User: Here are the two sequences.
Target, a bacterial DNA-binding transcriptional regulator: MKRRERHATPDISLLSSIMAAIDNPEDMAVFLIDLCTPTELEALADRWRVVPLLNEGMSYRKVREVSGVSVTTIGRVARYMGTGVGGYDLGLDIMEKLGLKDEVVEKALAEAEAAEKAEEKK
Starting minibinder: SLSYDQLLDIAYEVLDSFKKGNPEKTISSMMQLYGAEIEDEKLRSLVGGMIAVYSYMVENGDFSEESTWAFEDLVIEAIERLEAKIKEEAAQ

Predicted complex (target, then binder):
Amino acid sequence: MKRRERHATPDISLLSSIMAAIDNPEDMAVFLIDLCTPTELEALADRWRVVPLLNEGMSYRKVREVSGVSVTTIGRVARYMGTGVGGYDLGLDIMEKLGLKDEVVEKALAEAEAAEKAEEKK
Amino acid sequence: SLSYDQLLDIAYEVLDSFKKGNPEKTISSMMQLYGAEIEDEKLRSLVGGMIAVYSYMVENGDFSEESTWAFEDLVIEAIERLEAKIKEEAAQ
């Protein structure tokens, strides 16, 4: 018997090919802005912002505080980092390879280091 | 009587300790919420619910994705309600 998955990944092969051919972040931003509704674009941006924060081992409370992203979205991202198809790991590997930095993550790590030094001097 | 900010800290500890696999801390944090005499009826219901679900999971050894996510969703809903209550207090 043939079983149809109701939540299977849609066929995105043409979209993926176009995105892979875009070779700079400015053109990619133009493409995403027109492709997405504002709500969809915000959701994508929020999900990616959370990934490096969780990857650094930050608590959900800290991630919520530094990112402004809802705890519902944070929980969803965490689930997919553990049970997804490896897309978030791919993105993290690209960040590392290209030396890209997330300002929110860098600021949060600097604040944690400063707080640790202040406690040690007490 | 704990403030909503203090309850929020404890609720995040429930979630964070659960995700880290620390059942002792998960339980103690939930008991702090339970003993806090929360006035908000919905919030009390969520605290009772997370305790009931976690107890079921432990008693039956059921740490499937379904049970885990059901527990997490109750904690997350409590956190969101606490954030809403804190925002309400700030607007007064």
Where do they meet?

Expert: On a mostly helical, arginine-rich patch of the target. Binder helix 1 lies against the target's loop residue S59 and helical Y60, R61 and R64, while helix 4 reaches its R64, V71, T72, R79 and T83. The structures and outcomes here are all computed, with no measured affinities behind them.

User: The first step combines L15R, D16E and I79E. Is that a predicted upgrade?

Expert: No, a large downgrade, with no reliable pose. Binder L15 and D16 rest on target Y60, and I79 on target V71. Putting charges at two hydrophobic contacts is a plausible cause, though the substitutions cannot be separated. The starting design remains the current lead.

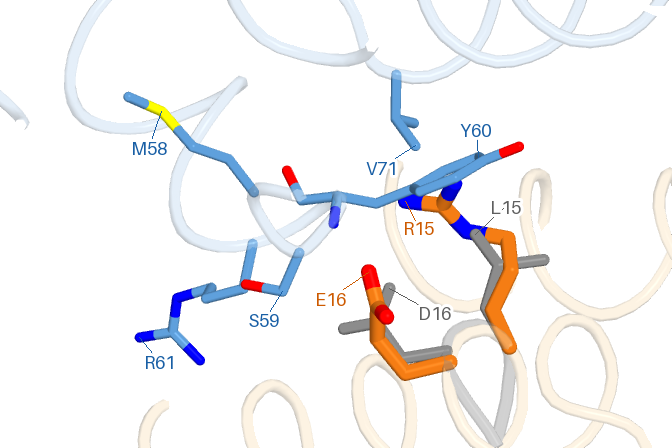
D16E and L15R overlaid on the earlier pose near target Y60 and V71, with old side chains gray, new ones orange and target residues blue. Throughout, dashed lines are the polar contacts of just the one model drawn; the text goes by what most predictions agree on, which may be fewer bonds.

User: Would L8Q, D16A and E83D be a gain or a loss for predicted binding?

Expert: Neither one, so the lead stands. Positions 8 and 16 let go of the target, and D83 only grazes target R64, where E83 forms a salt bridge. A new hydrogen bond from binder E80 to the backbone of target V71 may compensate, although binder K87 now sits near the like-charged R64.

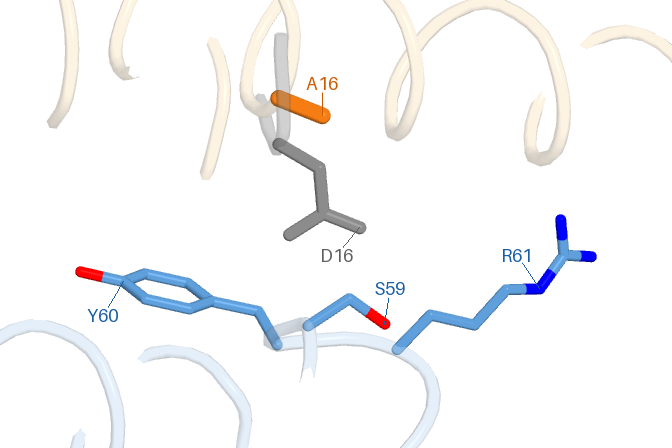
D16A beside target S59, Y60 and R61.

User: Is the E83Q variant predicted to bind worse than the current lead?

Expert: Yes, far worse, and its placement becomes uncertain. Glutamine is about the size of glutamate but cannot form the salt bridge to target R64. Since the preceding variant tolerates aspartate, negative charge seems to matter more here than length.

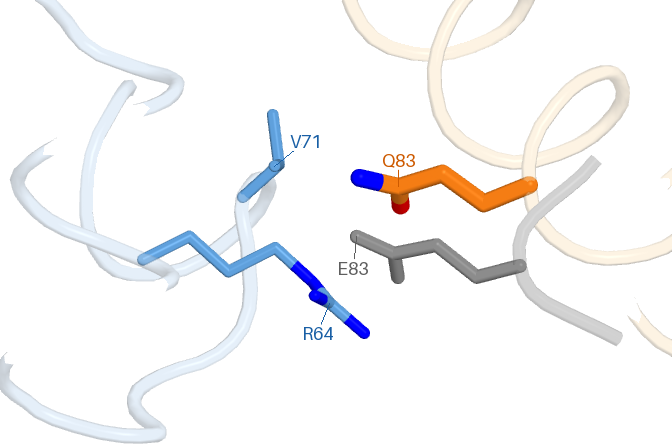
E83Q with target R64 and V71.

User: Does Y12D weaken or strengthen modelled binding?

Expert: Weakens it greatly, leaving no dependable pose. Binder Y12, on helix 1, lies against target Y60, R61 and R64. Aspartate complements arginine in charge, but probably cannot replace the broad surface of an aromatic ring.

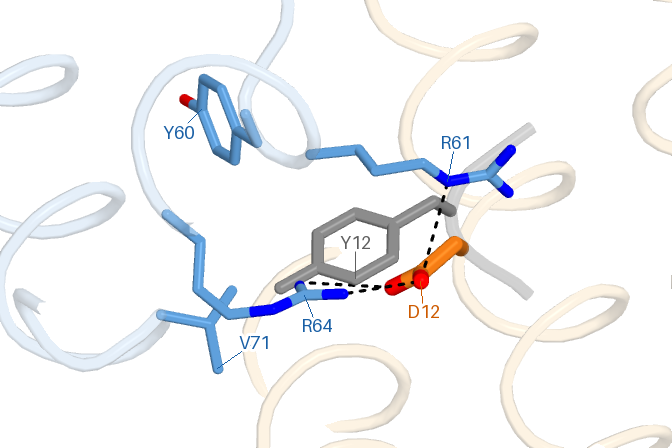
Y12D among target Y60, R61, R64 and V71.

User: Are Y12V, D16Q and E72K together a predicted upgrade?

Expert: No, a steep downgrade, and the binder finds no clear position. The trio removes the Y12 ring, alters the contact with target S59 and Y60, and reverses the charge that pairs with target R79. Any of these could contribute.

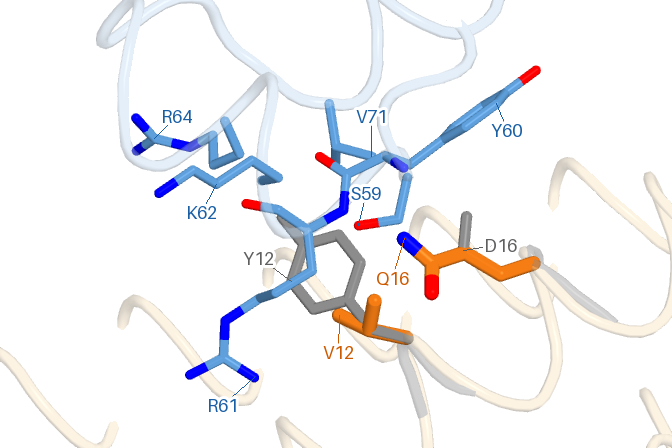
Y12V and D16Q overlaid on the earlier pose near target S59, Y60, R61 and R64.

User: Would I79A be a gain or a loss in the predictions?

Expert: A loss, with the docking left in doubt. Binder I79, on helix 4, covers target V71. Alanine is probably too small to maintain that hydrophobic contact.

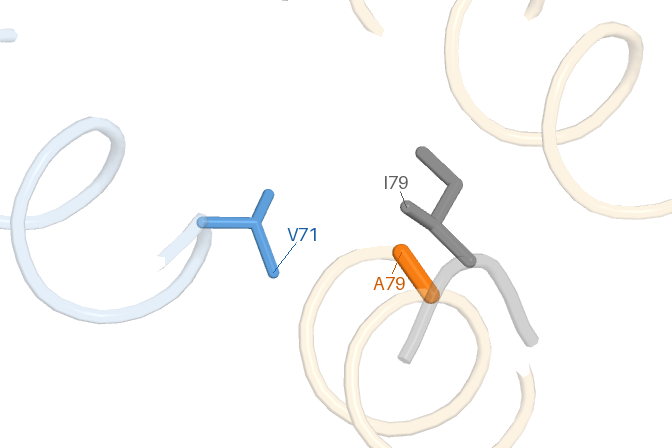
I79A next to target V71.

User: Is a variant with L8M, Y12R and D16E expected to bind worse than the lead?

Expert: Yes, much worse, and no trustworthy complex emerges. All three sit on helix 1, facing the stretch around target Y60 and R61. Arginine at 12 would bring positive charge toward target R61 and R64, making it a suspect, though it is not isolated here.

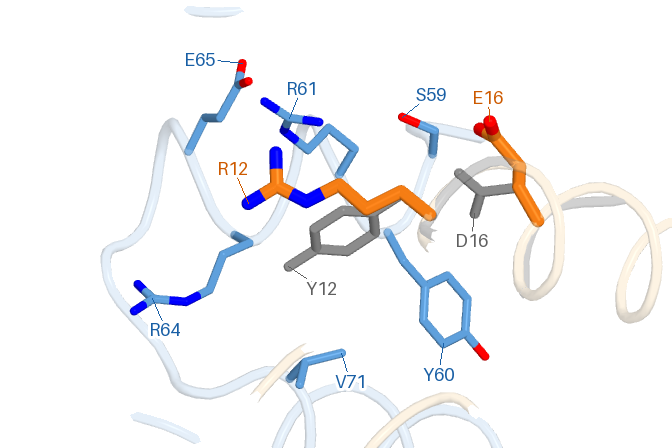
Y12R and D16E overlaid on the earlier pose near target Y60, R61 and R64.

User: Do D9E, D16E and E80T weaken or strengthen predicted binding?

Expert: They weaken it, and the pose is unreliable. Binder D9 pairs with target R61, while E80 touches target V71 and hydrogen-bonds to target T72. Lengthening two acids and swapping E80 for a short, neutral residue may spoil the fit, but no single culprit stands out.

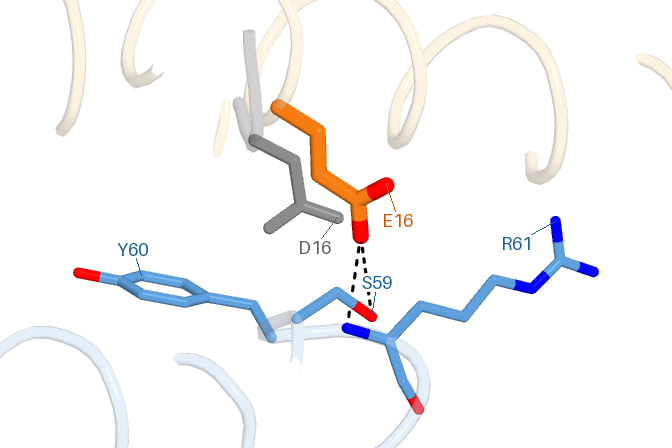
D16E beside target S59, Y60 and R61.

User: Is E72W a predicted upgrade?

Expert: No, a downgrade, without a convincing pose. Binder E72, on helix 4, forms a salt bridge with target R79. Tryptophan can stack against arginine, but here its bulk appears a poor substitute for the charge.

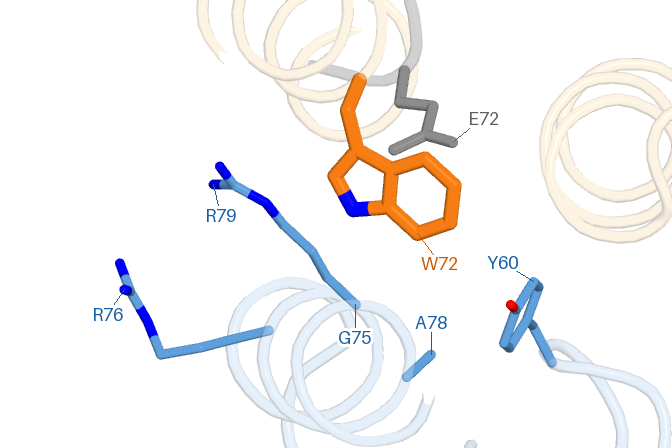
E72W near target R76 and R79.

User: Would D16N be a gain or a loss for modelled binding?

Expert: Neither one. Binder D16 touches target S59 and Y60 and hydrogen-bonds to the Y60 backbone, whereas asparagine only brushes S59. Elsewhere, binder W69 gains target T83 and L8 loses target R61. The aspartate seems dispensable in the starting design, which is still the lead.

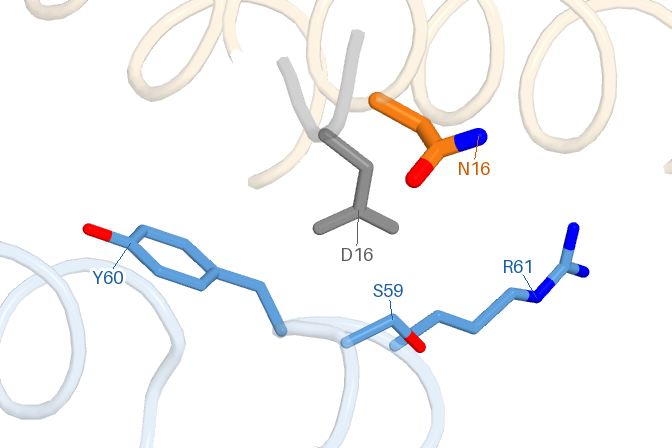
D16N beside target S59, Y60 and R61.

User: Is the D16E, K19R and I76F variant predicted to bind worse than the current lead?

Expert: No, it is far better, and all three substitutions carry forward. Binder F76 keeps isoleucine's contacts with target V71 and T72 and extends to target Y60 and G75. Glycine has no side chain, so it may leave room for the ring. Binder R19 touches Y60 as lysine does and adds a hydrogen bond to it. E16 only skims the target, while L8 loses R61 and Y12 loses Y60. The added packing and hydrogen bond could explain the gain, but the credit belongs to the set.

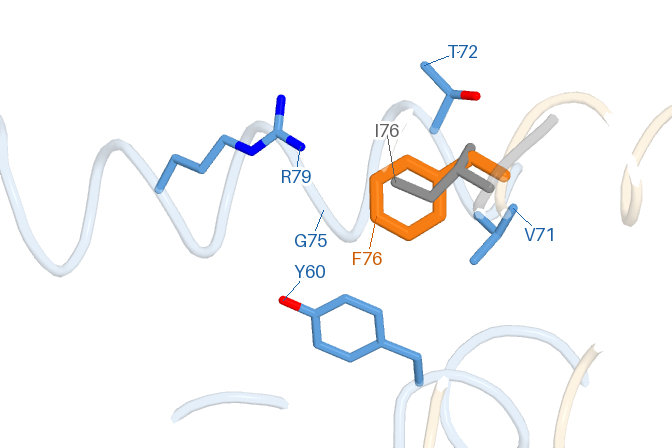
I76F among target Y60, V71, T72, G75 and R79.

User: Does W69D weaken or strengthen predicted binding?

Expert: Strengthens it, giving a new lead. Tryptophan, on helix 4, lies against target R79 and makes a backbone hydrogen bond with it. Aspartate instead forms salt bridges with target R76 and R79, so charge pairing apparently suits this spot better than bulk. Binder D5 and L8 also engage target R61, while R19 loses its hydrogen bond to Y60, F76 its contact with Y60, and D73 its bridge to R79.

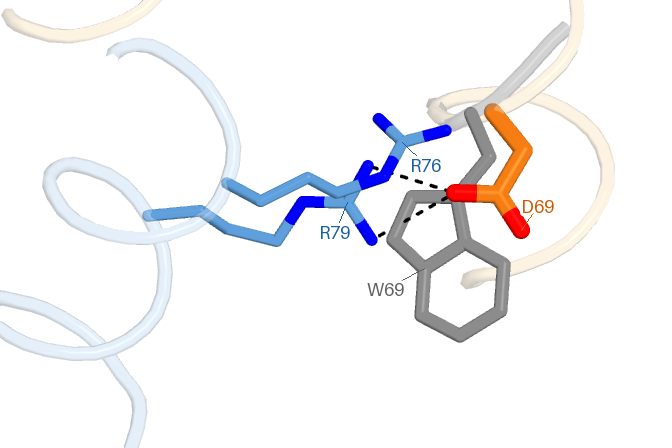
W69D with target R76 and R79, the old binder overlaid on the new pose.

User: Are T26V, S28T and A78E a predicted upgrade?

Expert: No, more of a sidegrade, so they are not kept. Binder positions 26 and 28 on helix 2, and 78 on helix 4, have no lasting target contact before or after. Binder R19 gains a hydrogen bond to the backbone of target G75, without evident benefit.

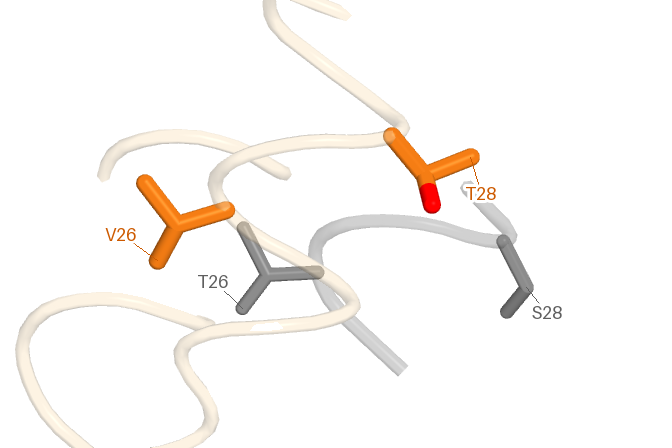
T26V and S28T, with no target residue close enough to draw.

User: Would E65D be a gain or a loss for expected binding?

Expert: Neither one, and the lead is unchanged. Binder E65 only grazes target R79 and Y80, while aspartate forms a salt bridge with R79. That arginine already has acidic partners, so another may add little.

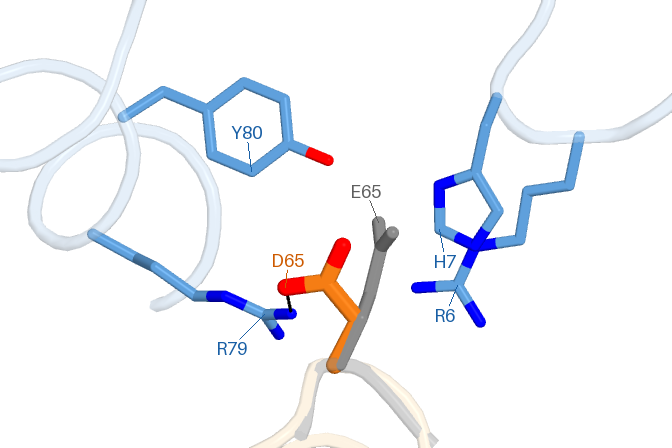
E65D near target R79 and Y80.

User: Is the E83K variant worse than the lead at binding, as modelled?

Expert: Yes, far worse, with no settled pose. Lysine replaces the salt bridge to target R64 with a likely repulsion. Together with E83Q, this suggests that position 83 needs an acid.

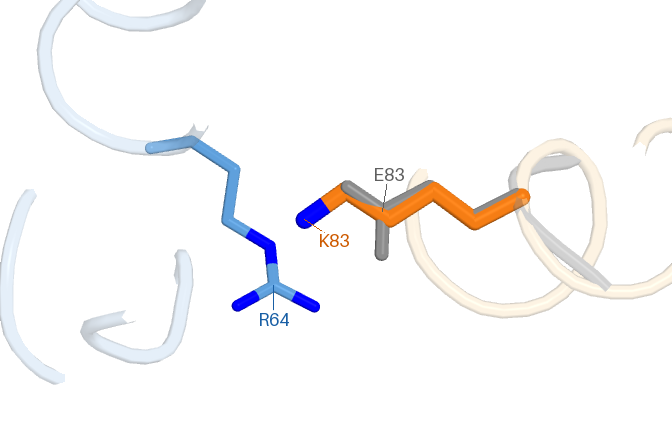
E83K overlaid on the earlier pose beside target R64.

User: Does E16D weaken or strengthen predicted binding?

Expert: Weakens it, so E16 stays. In the current lead, the glutamate rests on target S59 and Y60 and hydrogen-bonds to the Y60 backbone. Aspartate hardly reaches Y60, although binder R19 regains its hydrogen bond there. The extra length seems useful in this pose, even though the starting design makes those contacts with aspartate and tolerates losing them.

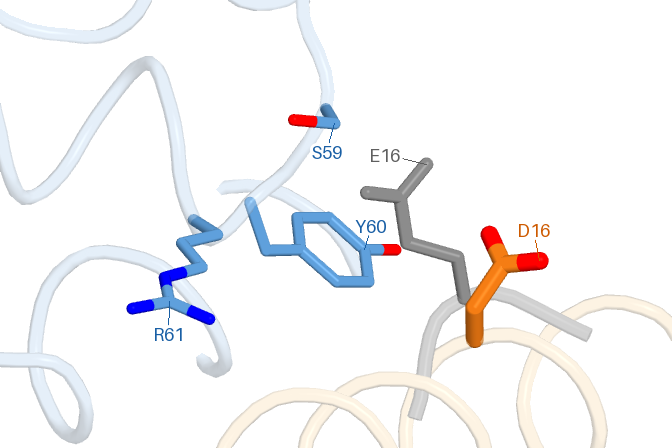
E16D beside target S59, Y60 and R61.

User: Is S28T alone a predicted upgrade?

Expert: No, a sidegrade, and it is not adopted. Neither serine nor threonine at this helix 2 position holds a contact with the target, so the added methyl group probably has little to act on.

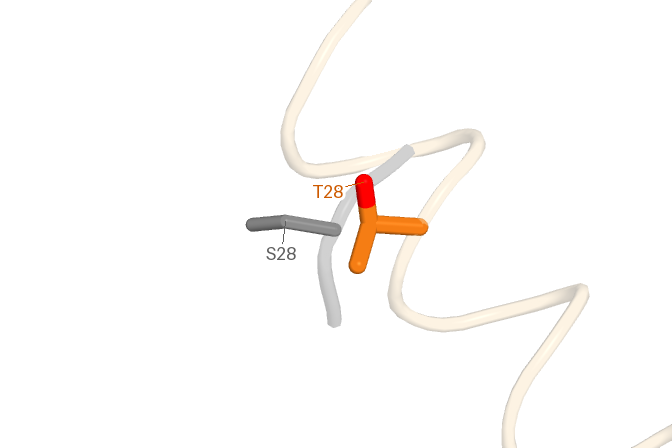
S28T, with no target residue near enough to show.

User: Which design is best overall?

Expert: The one carrying D16E, K19R, W69D and I76F. It is predicted to bind far better than the starting design, with a confidently modelled interface.
Its sequence: SLSYDQLLDIAYEVLESFRKGNPEKTISSMMQLYGAEIEDEKLRSLVGGMIAVYSYMVENGDFSEESTDAFEDLVFEAIERLEAKIKEEAAQ

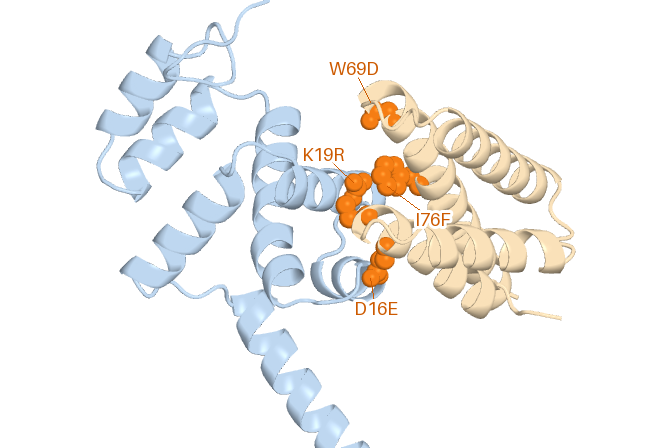
The final complex, with the target pale blue, the binder pale orange and side chains that differ from the start as orange spheres.

User: What does this target want from a binder?

Expert: The predictions favor a hydrophobic and aromatic center flanked by acids. In the center, binder Y12 meets target Y60, R61 and V71, L15 meets Y60, and I79 covers V71. Binder F76 lies over target V71, T72 and G75, and R19 reaches target Y60, A78 and R79, though these two are only tried together, alongside E16.

Around that center, acids answer the target's arginines: binder D5 and D9 at R61, E83 at R64, D69 and E72 at R76 and R79, and D73 at R76. Single substitutions support negative charge at 69, 72 and 83, and glutamate over aspartate at 16 in the final setting.

The predictions argue against giving up the ring at 12, shrinking the side chain at 79, putting tryptophan at 69 or 72, and neutralizing or reversing the charge at 83. Changes away from the interface, or an additional acid aimed at target R79, bring no predicted gain.